User: What surface does my 90-residue minibinder cover on its target, a bacterial helix-turn-helix domain-containing protein?

Target: RRHHPKNEPLMTDIRANEIATMLDKLMQEKSSYLDPDLTLATLSRKLCIPAKQISIAINLVHQKNISRVINDYRIEYAKRALLTSDESITQIMMSSGFQTKSNFNREFSRITGMTPTAFRKQYEGENKSNLNCST

Starting binder: MSEEELEFEELFEMLMNEFFDTVDASEEELKEFEEVIAELKKTKEFKEFMKEVVEEVDTVPEEEKDRVMKKYAADFKKMVFKKLKERRKQ

Predicted structure:
Amino acid sequence: RRHHPKNEPLMTDIRANEIATMLDKLMQEKSSYLDPDLTLATLSRKLCIPAKQISIAINLVHQKNISRVINDYRIEYAKRALLTSDESITQIMMSSGFQTKSNFNREFSRITGMTPTAFRKQYEGENKSNLNCST
Amino acid sequence: MSEEELEFEELFEMLMNEFFDTVDASEEELKEFEEVIAELKKTKEFKEFMKEVVEEVDTVPEEEKDRVMKKYAADFKKMVFKKLKERRKQ
Repeated sequence: RRHHPKNEPLMTDIRANEIATMLDKLMQEKSSYLDPDLTLATLSRKLCIPAKQISIAINLVHQKNISRVINDYRIEYAKRALLTSDESITQIMMSSGFQTKSNFNREFSRITGMTPTAFRKQYEGENKSNLNCST
Repeated sequence: MSEEELEFEELFEMLMNEFFDTVDASEEELKEFEEVIAELKKTKEFKEFMKEVVEEVDTVPEEEKDRVMKKYAADFKKMVFKKLKERRKQ
């Protein structure tokens, strides 16, 4: 039987990047992060990859847990919507995959350091026209 | 970060998401909940609770993990509200 050294990494950088790429493709092509029921278990089933391997790969590539990565996608969507539209904070929350204002505001503050209202107010005039043109 | 620390953080964040999906908190209430949870995290009771969560999640099939986490999210919610009541009484 072959025996691997104790200090061998749990996953190669190549494999970790493959998993991270598969996750990003799923997020981009299906906008999967907009589904409020998306979980690590759901991702495991959709990608046909064990949940622990997804978690390890994402940690190696992004230094984050998968729950935070999912919400990062959601909040980046929300940030763009806040700057490119006049939709209400509540409408943007719902379209971003959050079920409640509580969780949305918590995650928005964690990621940006600001409330959604303050974010929109601070950046509204600086980037609104350019964001519409470049997307 | 170690695999154990990563799993702890993953499961804790899942509990947080489930908790904040069950409450309709104002911005002021959000701050209070976050402070209560930060205090709760320091307790031995909470650390023992999380050890139990990790152990059970590691033993169940993948398809049962969402159900198990919802069960523990209900327990987490009870712990948070108990701590909140204690804090408000001073």

Expert: It covers several helices and adjoining loops, with its first helix running from the target's Ile56 past Ser67 to Asn103 and Arg106. All structures and binding effects here are a model's presumably reasonable guesses, not measurements. Each round is compared with the baseline, the best design so far.

User: The binder's Glu62, in helix 4, only grazes the target's Ala41, Ser44 and Ala51. True or false: E62D would cost some binding.

Expert: False; predicted binding rises sharply, making this the baseline. Asp62 hydrogen-bonds to the target's Ala51 backbone, and the binder's Met14 now meets the target's Leu40. The shorter side chain probably positions its carboxylate better.

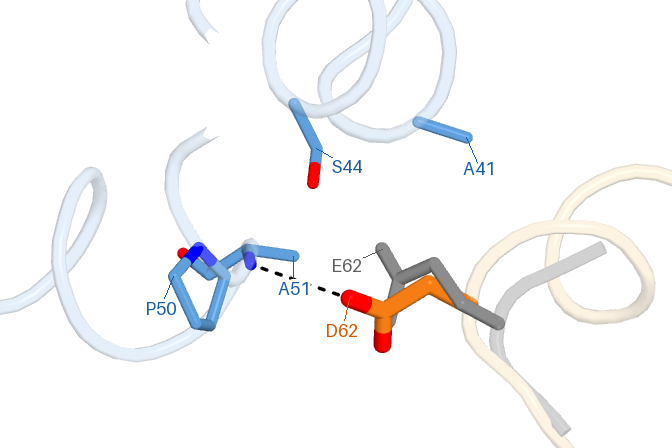
E62D near the target's Ser44 and Ala51, with the old side chain gray, the new one orange and target residues blue. Only one of the repeated predictions is pictured each time, with dashes for its possible hydrogen bonds; only those that persist from model to model count as bonds in the text.

User: The binder's Leu6, in helix 1, rests on the target's Ile56 and Asn59. So if I introduce L6I, does binding go down?

Expert: No, it is predicted to go up, and the mutation stays. Ile6 also reaches the target's Ser55, while the binder's Glu3 settles against the target's Leu10 and Ile56. Isoleucine's earlier branch may fit this patch more snugly.

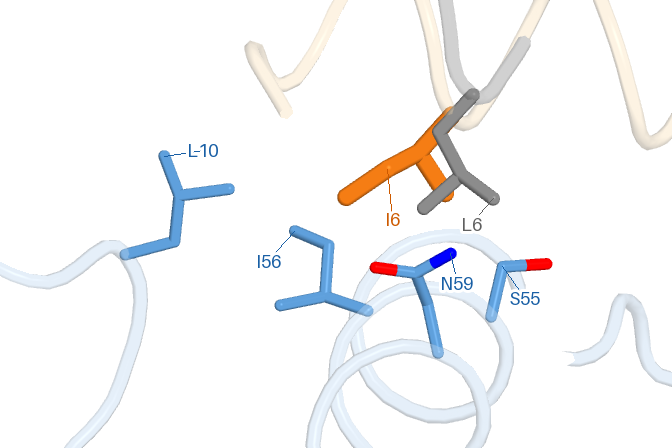
L6I with the target's Ser55, Ile56 and Asn59.

User: The binder's Leu30, in helix 2, leans on the target's Ser102. Does L30M compromise recognition?

Expert: Yes, predicted recognition suffers, so leucine stays. Met30 still touches that serine, but the binder's Asp21 loses its hydrogen bond to the target's Thr100. Flexible methionine may brace this region less well.

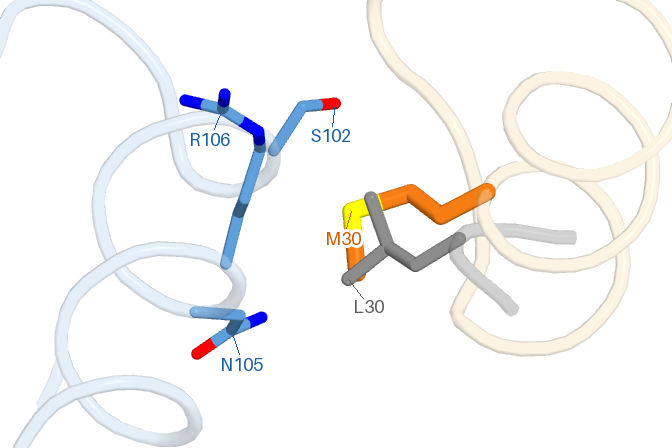
L30M with the target's Ser102, Asn105 and Arg106.

User: The binder's Glu9, in helix 1, just brushes the target's Asn65. True or false: E9N would weaken binding.

Expert: False; predicted binding is about the same, and the baseline stands. Asn9 is equally peripheral, which likely explains why the charge matters little.

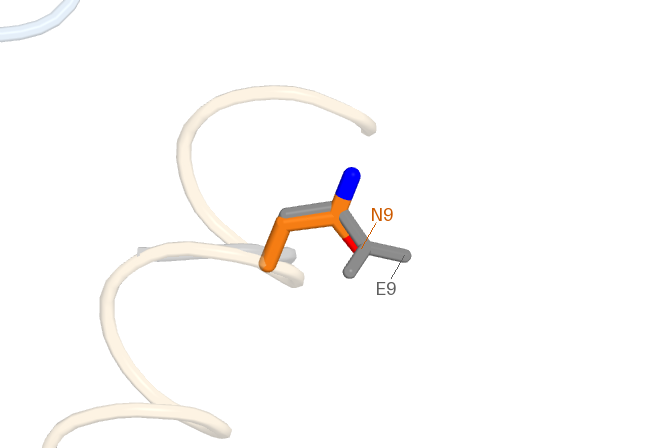
E9N, with no target residue close enough to draw.

User: The binder's Asn17, in helix 1, hydrogen-bonds to the target's Asn71, Asn103 and Arg106. If I introduce N17R, does binding drop?

Expert: Yes, steeply in the prediction, so it is discarded. Arg17 has only a backbone hydrogen bond to the target's Asn103, and neighboring binder residues lose packing. Arginine is probably too long for this polar site, and brings positive charge near the target's Arg106.

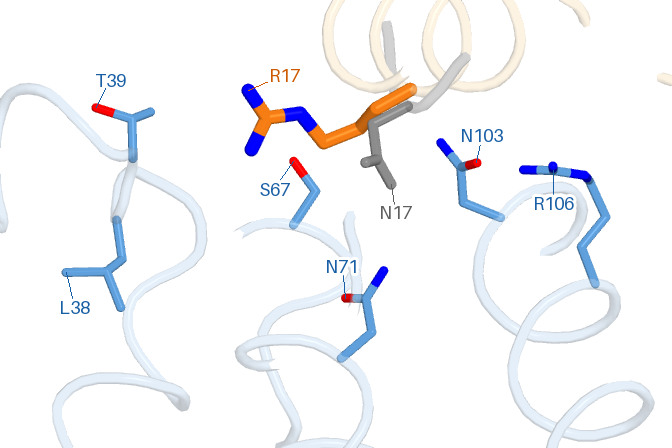
N17R with the target's Asn71, Asn103 and Arg106.

User: The binder's Glu3, in helix 1, touches the target's Leu10 and Ile56, while its Lys65, in helix 4, has no steady contact. Does E3L+K65Q compromise recognition?

Expert: No, predicted recognition improves, and both mutations join the baseline. Leu3 keeps the same partners, and Gln65 skims the target's Leu40, Ala41 and Ala51. Leucine plausibly suits its hydrophobic neighbors better, but neither mutation can be credited alone.

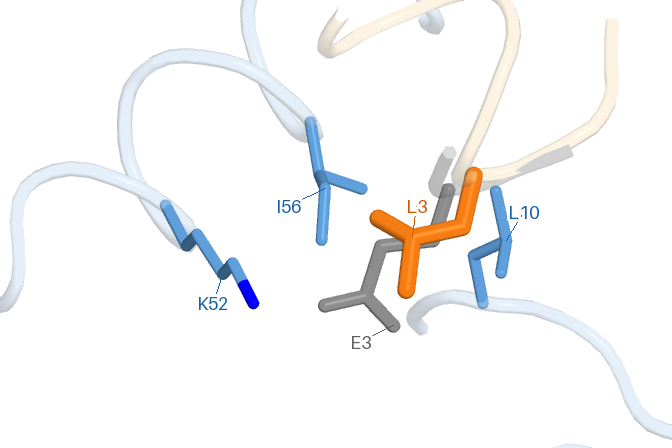
E3L with the target's Leu10, Lys52 and Ile56.

User: In helix 1, the binder's Glu13 forms salt bridges with the target's Arg68 and Arg106, and its Asp21 hydrogen-bonds to the target's Thr100 and Asn103. True or false: E13Y+D21H would cost binding.

Expert: True; predicted binding falls sharply, and neither is kept. The model cannot place this binder reliably, so new contacts are unknown. Removing two carboxylates may dismantle the polar network, though this round cannot divide the blame.

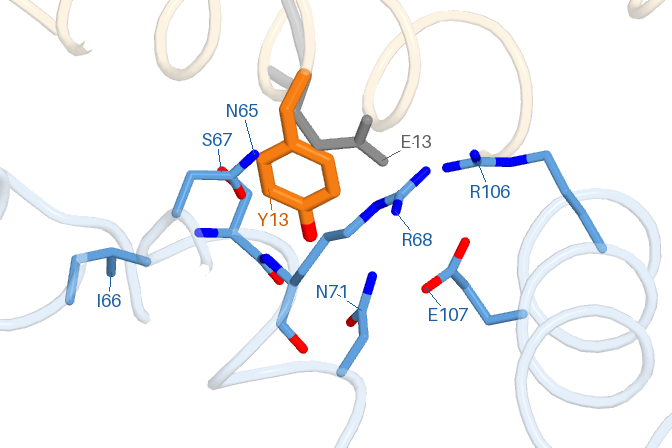
E13Y overlaid on the earlier design's pose, near the target's Arg68, Arg106 and Glu107.

User: The binder's Ser2, in the opening loop, grazes the target's Leu10, and its Glu34, in helix 2, lies against the target's Arg106. With S2D+E34K, does binding go down?

Expert: Yes, it is expected to drop a long way, so the baseline stands. No trustworthy binding pose emerges. Lysine might be repelled by that arginine, but the two mutations are not separated.

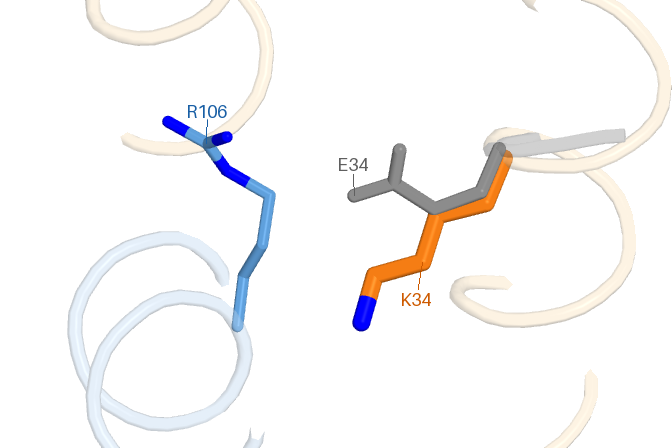
E34K overlaid on the earlier design's pose, beside the target's Arg106.

User: The binder's loop residue Ala25 hydrogen-bonds through its backbone to the target's Ser102. Does A25L+E34N, which also replaces that glutamate beside the target's Arg106, compromise recognition?

Expert: Yes, predicted recognition is badly compromised, and both are dropped. Leu25 hardly reaches the serine, which bonds to the binder's Asp24 instead, and Asn34 has no steady partner. The binder's Asn17 and Asp21 each lose a hydrogen bond. A shifted loop, the missing charge or both could be responsible.

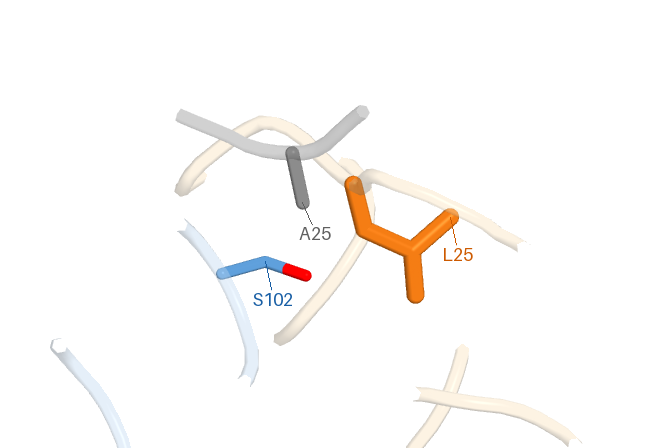
A25L beside the target's Ser102.

User: The binder's Phe20, in helix 1, sits against the target's Asn103 and Arg106, with a backbone hydrogen bond to the target's Thr100. True or false: F20E would lose binding.

Expert: True, the predicted loss is large, so phenylalanine stays. Glu20 keeps those contacts, but the binder's Glu13, Asn17 and Asp21 lose bonds to the target's Arg68, Arg106 and Thr100, respectively. The ring may steady the surrounding network.

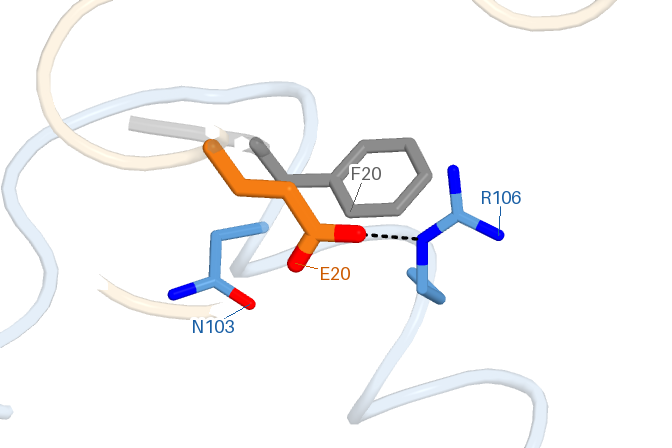
F20E with the target's Asn103 and Arg106.

User: If I introduce D21H alone, replacing the aspartate bonded to the target's Thr100 and Asn103, does binding go down?

Expert: Yes, predicted binding drops, and it is not kept. His21 trades both bonds for contact with the target's Gln99, perhaps because its ring fits poorly. The binder's Glu34 gains a salt bridge, but its Asn17 loses hydrogen bonds. The loss is milder than with E13Y+D21H, suggesting that E13Y adds damage there.

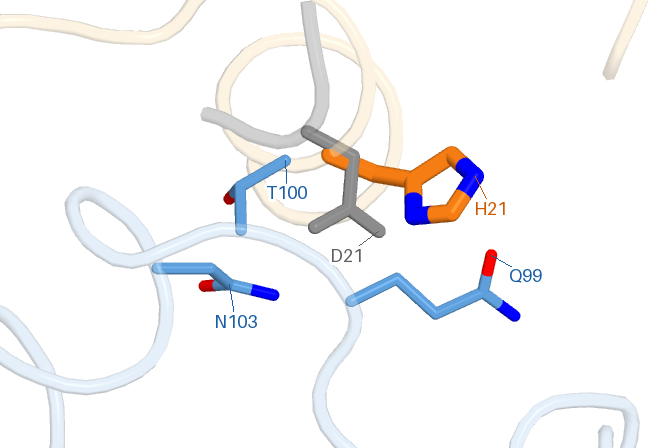
D21H with the target's Gln99, Thr100 and Asn103.

User: In the current baseline, the binder's Ile6 touches the target's Ser55 and Asn59. Does I6R compromise recognition?

Expert: Yes, severely in the model, so isoleucine remains. Arg6 retains only the asparagine contact, and the binder's Glu10 loses its hold on the target's Leu40 and Ser67 backbone. A long, charged side chain probably unsettles helix 1 here.

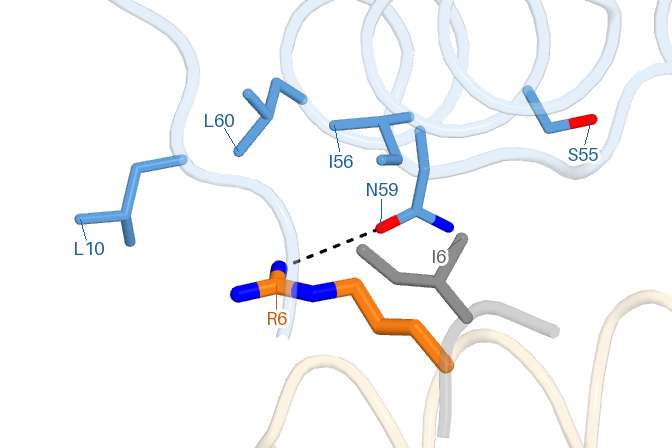
I6R with the target's Ser55, Ile56 and Asn59.

User: The binder's Glu27, in helix 2, has a glancing contact with the target's Thr115. True or false: E27L would cost binding.

Expert: False; predicted binding is retained without clear gain, leaving the baseline unchanged. Leu27 meets the target's Asn105, while contacts around the target's Asn103 rearrange. Small gains and losses may cancel.

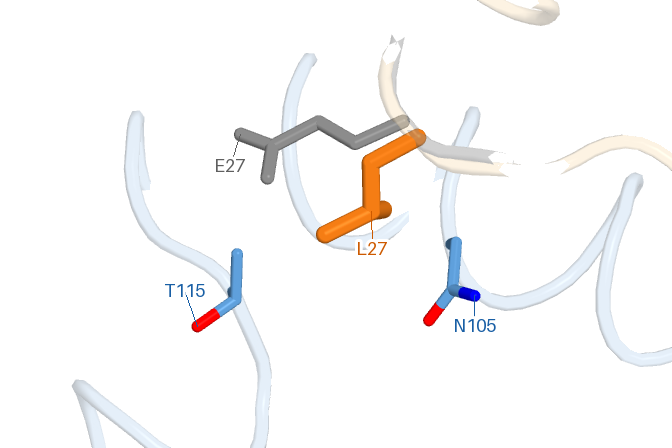
E27L with the target's Asn105 and Thr115.

User: The binder's Asp62 now hydrogen-bonds to the target's Ser44 and Ala51 backbone. So with D62W, does binding go down?

Expert: Yes, it is computed to drop, so aspartate stays. Trp62 loses both bonds and rests against the target's Arg45. Its bulky ring apparently cannot replace a short hydrogen-bond acceptor.

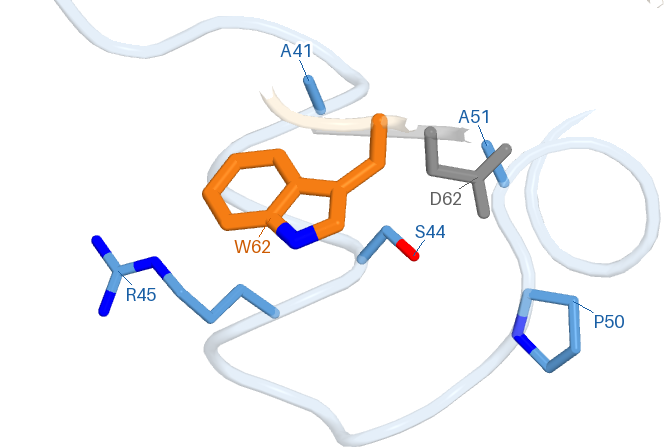
D62W with the target's Ser44, Arg45 and Ala51.

User: Does F20Y, changing the binder's ring against the target's Asn103 and Arg106, compromise recognition?

Expert: No, predicted recognition is essentially unaffected, and the baseline stands. Tyr20 preserves the contacts and adds the target's Ser102. The shared aromatic ring is probably what counts.

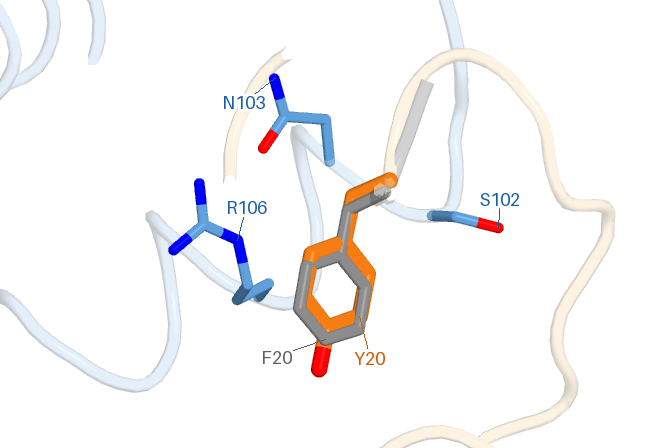
F20Y with the target's Ser102, Asn103 and Arg106.

User: Back to the binder's Asp21, bonded to the target's Thr100 and Asn103. True or false: D21N would sacrifice binding.

Expert: False; predicted binding is about level, so the baseline is unchanged. Asn21 keeps both hydrogen bonds and touches the target's Gln99. Taken with histidine, this suggests that size and bonding geometry matter more than charge.

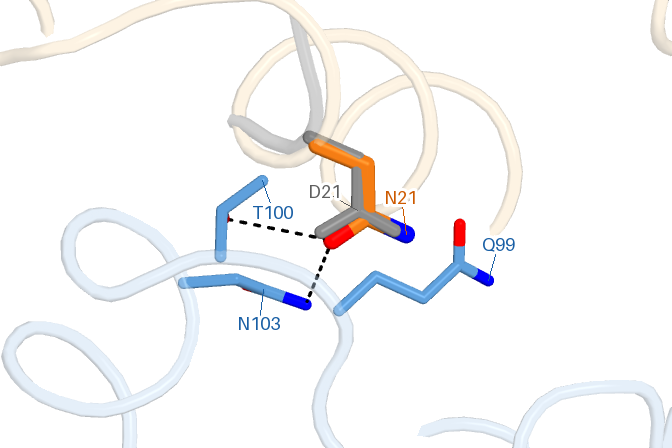
D21N with the target's Gln99, Thr100 and Asn103.

User: If I introduce F20Q, where the binder's phenylalanine meets the target's Asn103 and Arg106, does binding drop?

Expert: Yes, the predicted drop is large, and it is rejected. Gln20 keeps those partners, but the binder's Asn17 loses its bond to the target's Arg106, and its Asp21 loses packing. Neutral glutamine fares like glutamate, pointing to the missing ring as the cause.

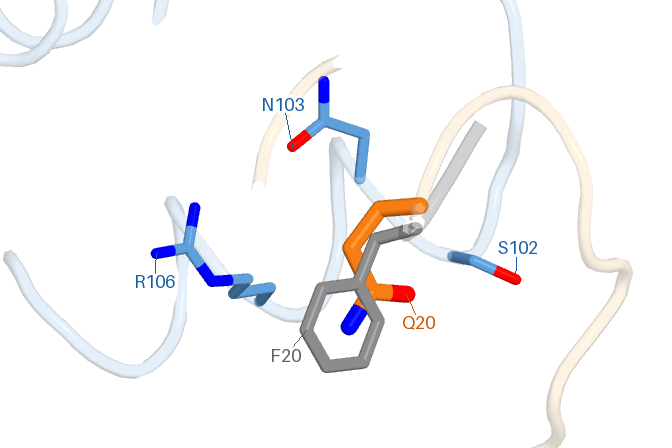
F20Q with the target's Ser102, Asn103 and Arg106.

User: Which design is best overall?

Expert: The one carrying E3L+L6I+E62D+K65Q, which has a confidently modelled interface and is predicted to bind far better than the start.

Final binder: MSLEEIEFEELFEMLMNEFFDTVDASEEELKEFEEVIAELKKTKEFKEFMKEVVEEVDTVPDEEQDRVMKKYAADFKKMVFKKLKERRKQ

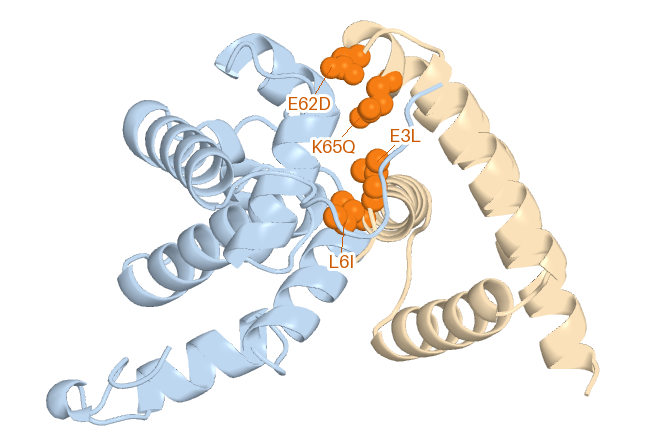
The final complex, with the target pale blue, the binder pale orange and side chains that differ from the start as orange spheres.

User: What does this target want from a binder?

Expert: The predictions favor a first helix with a hydrophobic start and a polar middle. Binder position 6 prefers isoleucine against the target's Ser55 and Asn59, and leucine at 3 comes with a gain shared with K65Q. The binder's Glu10, never varied, bonds to the target's Ser55 and nearby backbone, while its Glu13 pairs with the target's Arg68 and Arg106.

Around the target's Thr100, Asn103 and Arg106, they favor asparagine at binder position 17, an aromatic ring at 20, and aspartate or asparagine at 21. Farther along the binder, they favor leucine at 30 and aspartate at 62, the latter bonding to the target's Ser44 and Ala51. Binder positions 9 and 27 tolerate the changes tried.

They argue against arginine at binder positions 6 or 17, glutamate or glutamine at 20, methionine at 30, and bulky rings at 21 or 62. The binder's Ser2, Glu13, Ala25 and Glu34 look safer left alone, though that evidence comes only from paired mutations.